# Designing a helical minibinder against a ferritin-like protein

The target is a ferritin-like domain-containing protein from *Kribbella*, and the site chosen on it poses a mixed chemical problem. Greasy patches lie beside lysines, an arginine and an aspartate, so a binder has to bury oily side chains without stranding charges. A 77-residue minibinder, mostly helical, was edited against this site, and each mutant was compared with the best design so far, the parent sequence. Both the structures and the verdicts here were computed, not measured in a laboratory, and whether any of these designs really binds is unknown.

Target sequence: MTDTVRDLIHGNASMVAPGAALGALSHGFELASAKDFNSDVEVLNYALTLEYLEAEFYRQGNSAGLLKGTEKKYLMQIGADEASHVATVTATIQKLGGTPVGAPAVDFGGAFESRKSYLTTSHIFENKGVGAYLGAAGFVKDKMILQAAAGIFGVEARHAAVVGNLLGLKAEGGVYMGSTEVGIPKADVLKAVAPFLQDPAKVVAAITL

Starting binder sequence: SEEEAKAKVEPEADIGQVRLQIIMFMEGRPLEEIKAYKADFKEYAKSELNEKNAKEIEKSYDRLIKYLEKMDKKRNQ

Here is the predicted structure of the unmutated complex.
């Protein structure tokens, strides 16, 4: 059992999943046949929850004194961007007559123990945010909302690239992978972030209303 | 490969890297498989991290399983 996990991990250490493109095609077909969202408000509340998670992550991480100089400057700006995303998505939900969800209760564990753990966790969240927006894009009905979401998607991809570069990742296969991003279904995004939420089931209940 | 060789001699992963490996493992996998690998990932975390951070991984893995069980139960109702 332990050797099996180490074998899986060593296969993943390349940062290039050999089946990523094939998985994306198969996963994309399943996304087209699944109903993850029933309205633009539901998409936006899903996005808002992730933006709250990211905004609070950077608020705590930037307060932990882990970064200096240029790295500190970059992650402070990234945190400000995530706070701006919270505000923008909240205002859009209200404009549609919806009710914005509140900030989830979070638990980042040992993410702020070191510079490396902070940056690695940041890189995870930015890439999941990219996948989340792309995975939700096909469910957005209002073109203006889609365009705004695409803008946020683009900035989060650049955040991931900035952080990946600070981690010393190679360009292709590290900082970015392939010629296109891969959409991640709602369930897989929520699975990936659930470890960082104190009560993930409560969060999911709130965003499905 | 030179970076891969250097990574091989590194003494341990940080907690963020262990979380990334768990996230990559979980993607697309059913609840029953995630439950079956809990003991293996607990051992992996113990081998890679200090005691405090290995405990954080175990706690968050348990939270994930509890969450997935709730979601599976709701689908069956």
């Amino acid at each position: 059992m332990t050797d099996t996990v180490r074998d899986l991990i060593h296969g993943n250490a390349s940062m290039v999943a050999p089946g990523a493109a094939l998985g994306a095609l198969s996963h994309g077909f399943e996304l087209a046949s699944a109903k993850d969202f029933n309205s633009d408000v539901e998409v936006l509340n899903y996005a808002l929850t992730l933006e709250y998670l990211e905004a609070e992550f950077y608020r705590q991480g930037n307060s932990a004194g882990l970064l200096k100089g240029t790295e500190k400057k970059y992650l402070m700006q990234i945190g400000a961007d995530e706070a701006s995303h919270v505000a923008t998505v909240t205002a859009t939900i209200q404009k549609l007559g919806g009710t914005p969800v509140g900030a989830p209760a979070v638990d980042f564990g040992g993410a702020f123990e070191s510079r490396k753990s902070y940056l690695t966790t940041s890189h995870i969240f930015e890439n999941k945010g990219v996948g989340a927006y792309l995975g939700a894009a096909g469910f957005v009905k209002d073109k203006m909302i889609l365009q705004a979401a695409a803008g946020i998607f683009g900035v989060e991809a650049r955040h991931a690239a900035v952080v990946g570069n600070l981690l010393g990742l190679k360009a292709e296969g590290g900082v970015y992978m392939g010629s296109t991003e891969v959409g991640i279904p709602k369930a897989d995004v929520l699975k990936a972030v659930a470890p960082f939420l104190q009560d993930p089931a409560k969060v999911v209940a709130a965003i499905t209303l | 490969s030179e970076e891969e060789a250097k990574a091989k001699v590194e003494p341990e992963a940080d907690i963020g890297q262990v979380r990334l490996q768990i996230i990559m493992f979980m993607e697309g996998r059913p609840l029953e498989e995630i439950k079956a690998y809990k003991a293996d990932f607990k051992e992996y975390a113990k081998s890679e991290l200090n005691e405090k951070n290995a405990k954080e991984i175990e706690k968050s893995y348990d939270r994930l399983i509890k969450y997935l069980e709730k979601m599976d139960k709701k689908r069956n109702q």

On the target, V5, L8 and I9 form one oily strip, with R6 among them. K116, I124 and K128 lie along another helix. L190, A194, P200, A201 and V204 make a third surface, near K191 and D107. In the starting model, the binder's helix 2 ran over I124 and K191, helix 3 over the V5 strip, and helix 4 over the third surface. The loop before helix 2 sat by K116.

## 1. Y67->F

This edit on helix 4 was predicted to impair binding, so the parent sequence stayed as it was. The binder's Y67 had rested against the target's L190, A194, P200, A201 and V204. F67 kept all of those contacts except A201. The edit removed only a hydroxyl group, and tyrosine's polar edge may have suited this spot better than a bare ring. Some contacts farther away, from M26, I34 and Y37, also disappeared.

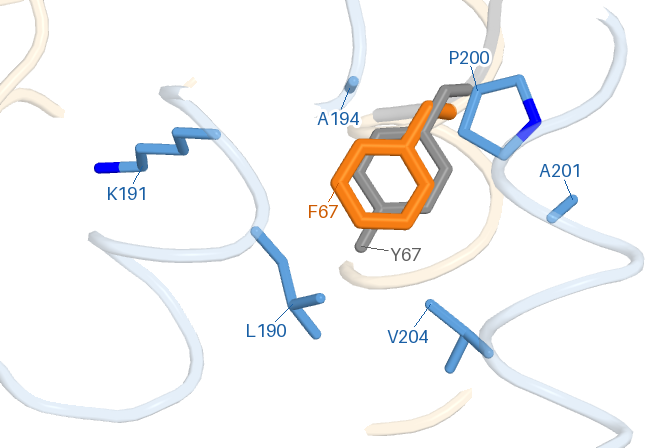
Close-up of Y67->F with the target's L190, K191, A194, P200, A201 and V204; the old side chain is gray, the new one orange and the target blue. Here and below, any dashes link polar atoms that lie close in one sampled model; only those that persist from model to model count as bonds in the text.

## 2. M26->F

Computed binding went down sharply, and the edit was dropped. M26, at the end of helix 2, had touched the target's K191 with its side chain and hydrogen-bonded to it through its own backbone. F26 kept the backbone bond but lost the side-chain contact. A bulky, stiff ring probably fits beside this lysine less well than methionine's slim, flexible chain.

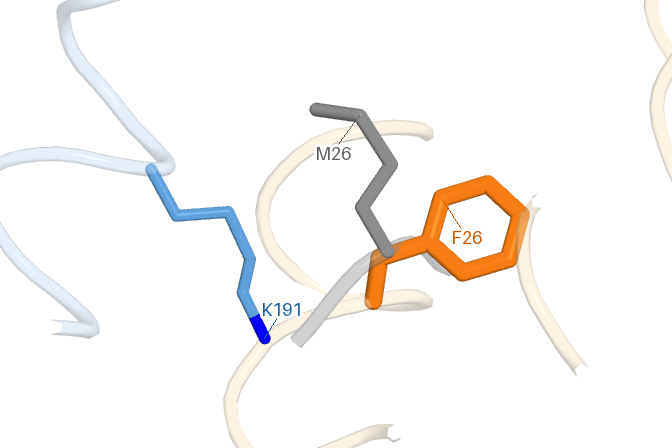
Close-up of M26->F beside the target's K191.

## 3. Y44->I

Predicted affinity decreased by a large margin, and the parent sequence was kept. Y44, on helix 3, had lain against the target's V5 and I9. With I44 the model no longer settled on a trustworthy bound arrangement, so there are no new contacts to compare. Isoleucine is oily but smaller and has no aromatic ring, which suggests that this place on the V5 strip calls for a broad aromatic side chain.

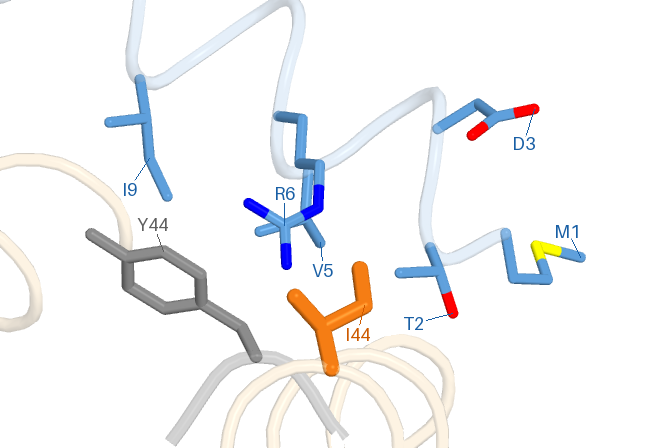
Close-up of Y44->I, with the mutant laid onto the earlier design's pose, near the target's M1, T2, D3, V5, R6 and I9.

## 4. I23->E

This mutant was predicted to bind far worse than the parent sequence, which therefore remained in place. I23, on helix 2, had been buried against the target's I124 and A192. E23 gave up both contacts and formed a salt bridge with the target's K128 instead. The likeliest reason for the drop is that a charged side chain was put where an oily one had been packed, and the new salt bridge did not make up for it.

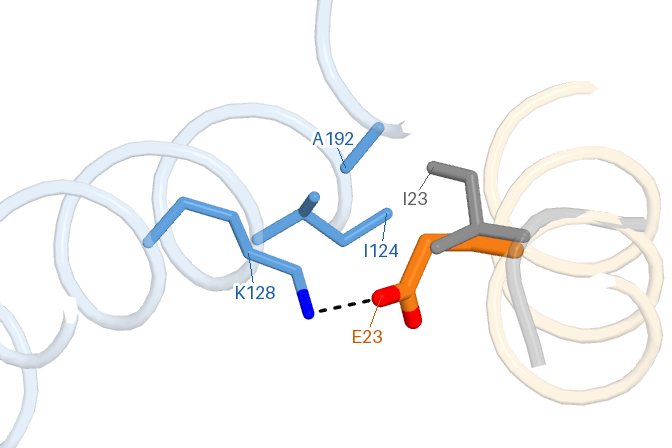
Close-up of I23->E with the target's I124, K128 and A192.

## 5. S60->T

The edit was predicted to impair binding and was not kept. S60, on helix 4, had touched the target's P195, and T60 touched it too. The contacts at this position therefore do not explain the result. Elsewhere, M26 and I34 lost their hold on the target's K191 and G28 lost a backbone hydrogen bond to D188, while three new contacts appeared. Whether the extra methyl group caused those changes cannot be told from the model.

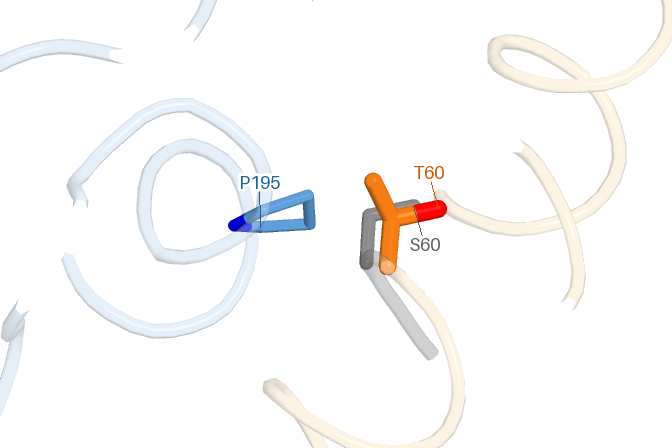
Close-up of S60->T beside the target's P195.

## 6. D14->E

Computed binding fell a long way, leaving the parent sequence unchanged. D14, in the loop before helix 2, had formed a salt bridge with the target's K116 while resting on K116 and S117. E14 still touched both residues and gained a hydrogen bond to S114, but the salt bridge was gone. The charge was the same, so the longer side chain probably placed it less favorably for this lysine.

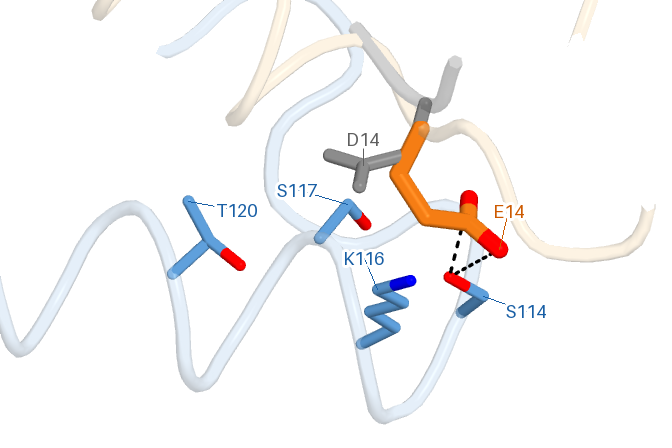
Close-up of D14->E with the target's S114, K116, S117 and T120.

## 7. K70->L

Predicted affinity increased, and K70->L was carried forward into the parent sequence. K70, near the end of helix 4, had rested on the target's A201. L70 touched both A201 and V204. Here the target offers small oily side chains and no recorded partner for a lysine's charge, so an oily residue is likely the better match. The contacts of I23 with I124 and M24 with N12 were lost, without reversing the predicted gain.

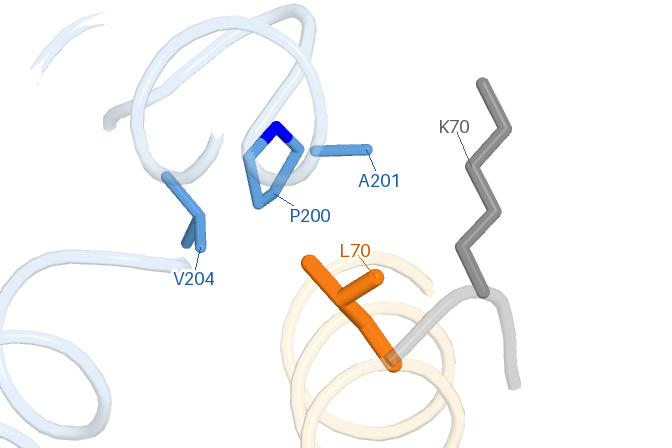
Close-up of K70->L with the target's P200, A201 and V204.

## 8. A13->K

Against the new parent sequence, this edit was predicted to impair binding severely, and it was rejected. A13, in the loop before helix 2, had only grazed the target's K116. K13 made no lasting contact with the target at all. The neighboring E12 also lost its backbone hydrogen bond to K116. A plausible reason is repulsion, since the edit brought a second positive charge near a lysine.

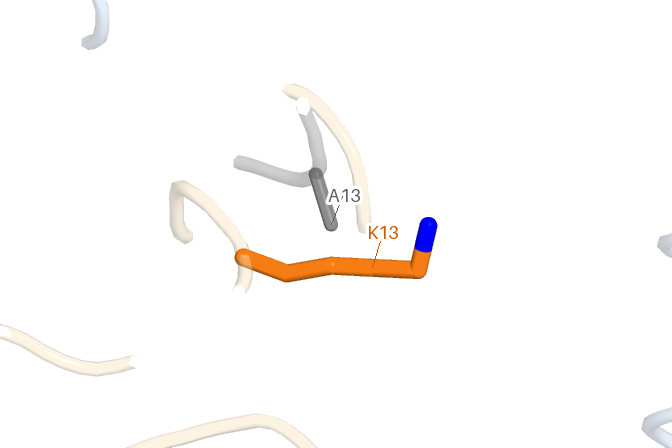
Close-up of A13->K, where no target residue is close enough to be drawn.

## 9. E12->Q

Computed binding went down by a large amount, so E12 was retained. In the parent sequence, E12 had hydrogen-bonded to the target's K116 through its backbone. Q12 lost that bond and had no steady contact with the target. Glutamine is close to glutamate in size but uncharged, so the loss of a negative charge near K116 may be what hurt, although the parent model showed no salt bridge from E12.

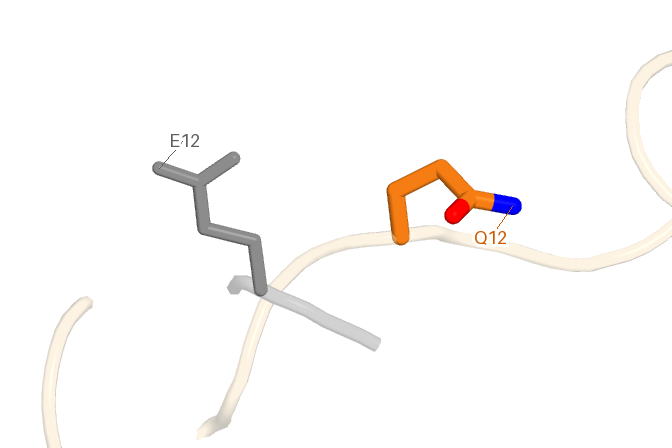
Close-up of E12->Q, with the old binder laid onto the new pose and no target residue close enough to be drawn.

## 10. F41->V

The edit was predicted to impair binding, and the parent sequence kept its phenylalanine. F41, on helix 3, had packed against the target's V5. V41 touched V5 as well, but the binder shifted on the target's surface, and contacts changed in several other places. Valine is much smaller than phenylalanine, so it probably filled this part of the V5 strip less completely.

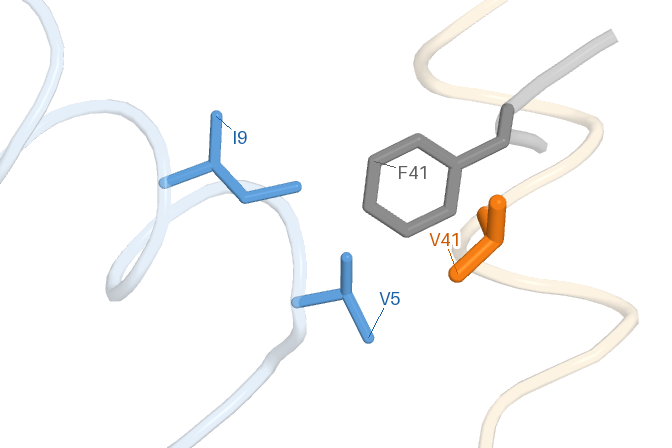
Close-up of F41->V with the target's V5 and I9.

## 11. P11->K

This mutant came out about level with the parent sequence, which was left unchanged. P11, in the loop before helix 2, had made only a glancing contact with the target's K116, and K11 made no steady contact. So little rested on this side chain that its replacement may simply not have mattered. On helix 4, R63 swapped some of its contacts around L197 for one with Q198.

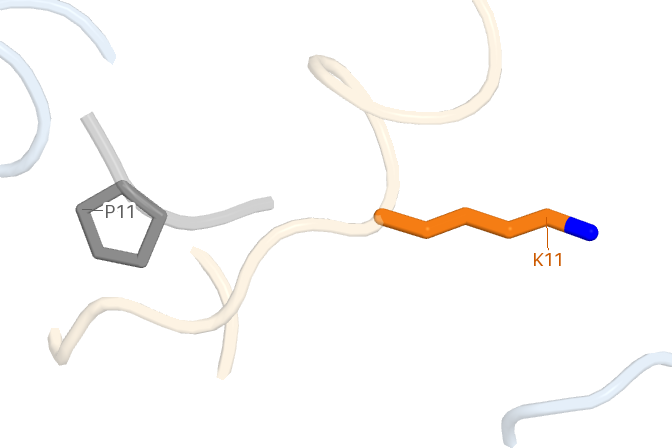
Close-up of P11->K, with the old binder laid onto the new pose and no target residue close enough to be drawn.

## 12. Q21->L

Predicted affinity hardly moved, and the edit was not adopted. Q21, on helix 2, had rested on the target's I9, and L21 did the same. An oilier side chain against an oily neighbor might have been expected to help, but it added no contact here. The salt bridge between the binder's E48 and the target's R6 was missing from this model, yet the overall prediction was much the same.

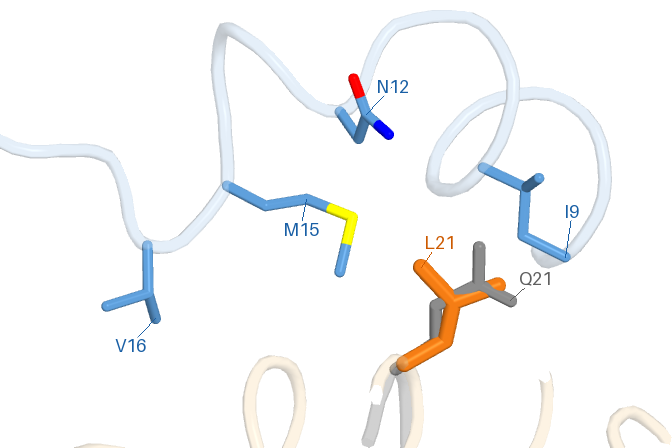
Close-up of Q21->L with the target's I9, N12, M15 and V16.

## 13. R19->K

Binding was predicted to be far weaker, so R19 stayed. This helix 2 residue had packed on the target's F196 and hydrogen-bonded to the backbone of G109. K19 kept the contact with F196 but lost the hydrogen bond. Both side chains are positively charged, so charge alone does not seem to be enough. Arginine's larger, flat end group, with more hydrogen-bonding capacity, is the likely difference.

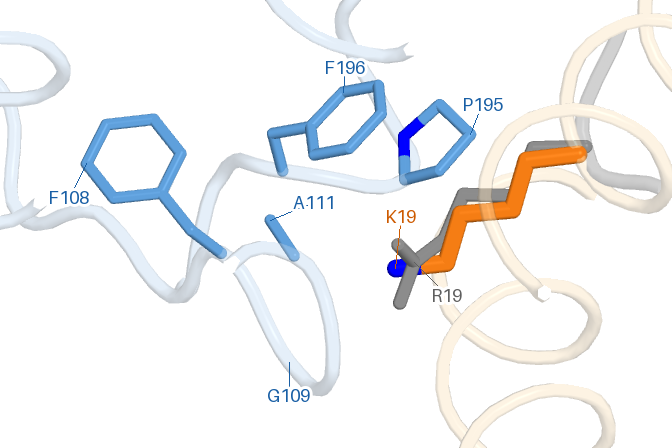
Close-up of R19->K with the target's F108, G109, A111, P195 and F196.

## 14. F41->W

This edit was predicted to improve binding, and it joined K70->L in the parent sequence. F41 had packed on the target's V5 alone, whereas W41 reached both V5 and I9. The larger aromatic surface probably covers more of the oily strip, which agrees with the predicted loss when the same position was cut down to valine. Nearby, Q21 gained a hydrogen bond to the backbone of the target's M15.

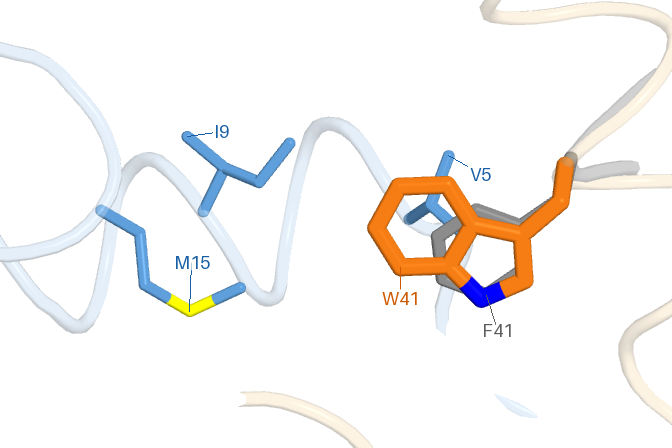
Close-up of F41->W with the target's V5, I9 and M15.

## 15. A13->V

Computed binding was essentially unchanged, and the parent sequence stood. Neither A13 nor V13 had a steady contact with the target, so a slightly larger, uncharged side chain had little to gain or lose in this loop. D14 regained a salt bridge with the target's K116, while M26 lost its contact with K191. No net change in predicted affinity came of it.

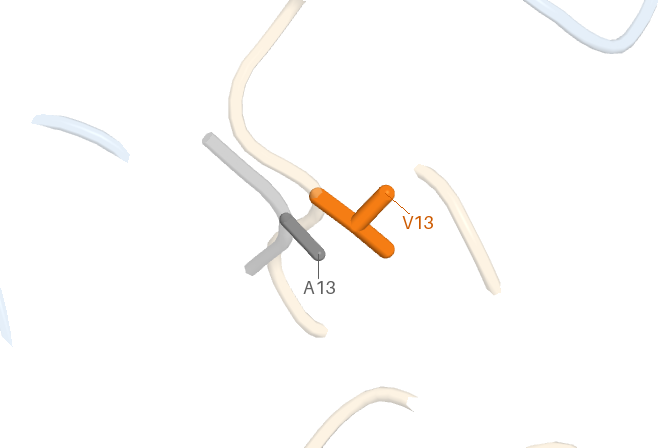
Close-up of A13->V, where no target residue is close enough to be drawn.

## 16. E48->D

The edit was predicted to impair binding badly, and E48 was kept. E48, on helix 3, had formed a salt bridge with the target's R6. D48, with the same charge on a shorter side chain, made no steady contact, and the whole binder shifted. The shorter reach probably cost the salt bridge. That may not be the full story, because Q21->L lost the same bridge with little predicted effect.

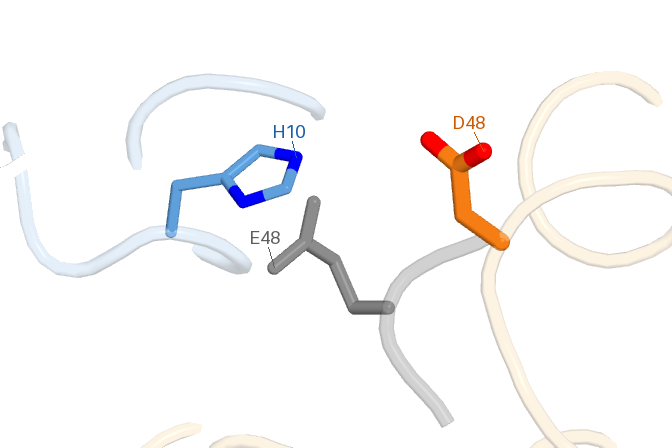
Close-up of E48->D, with the old binder laid onto the new pose, near the target's H10.

## The final design

The best design by prediction was the starting sequence with K70->L and F41->W. It was predicted to bind better than the start, in a confidently modeled pose.

Final binder sequence: SEEEAKAKVEPEADIGQVRLQIIMFMEGRPLEEIKAYKADWKEYAKSELNEKNAKEIEKSYDRLIKYLELMDKKRNQ

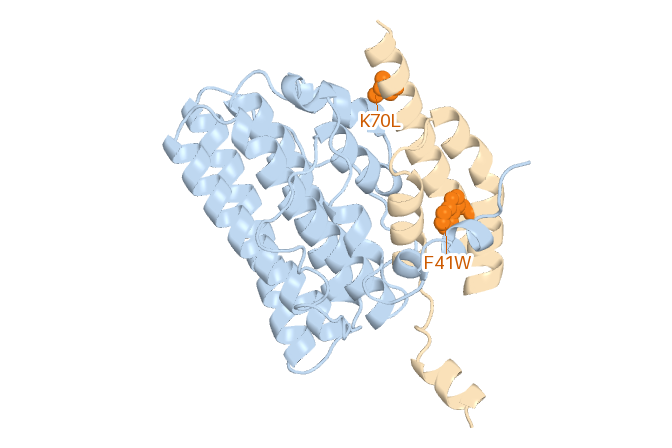
The whole final complex, with the target in pale blue, the binder in pale orange, and the side chains that differ from the start as orange spheres.

## What this target wants from a binder

The predictions favor broad aromatic side chains on helix 3 against the target's V5 and I9. Position 41 did best with tryptophan, then phenylalanine, then valine, and Y44 did not tolerate isoleucine. On helix 4, they favor an oily leucine at position 70, against A201 and V204, and a tyrosine rather than a phenylalanine at 67.

Helix 2 needs an oily residue at 23 and a slim, flexible methionine at 26, beside K191. Position 19 favors arginine over lysine, apparently for more than its charge. Position 21 accepted either glutamine or leucine.

The acidic residues are exacting about length as well as charge. Aspartate was favored over glutamate at 14, near K116, and glutamate over aspartate at 48, near R6. At 12, glutamate was favored over glutamine.

The loop is forgiving in places, since P11 could become lysine and A13 could become valine at little predicted cost. Lysine at 13 is best avoided, as is a charge at 23. S60 is safer left alone, though the contacts do not say why.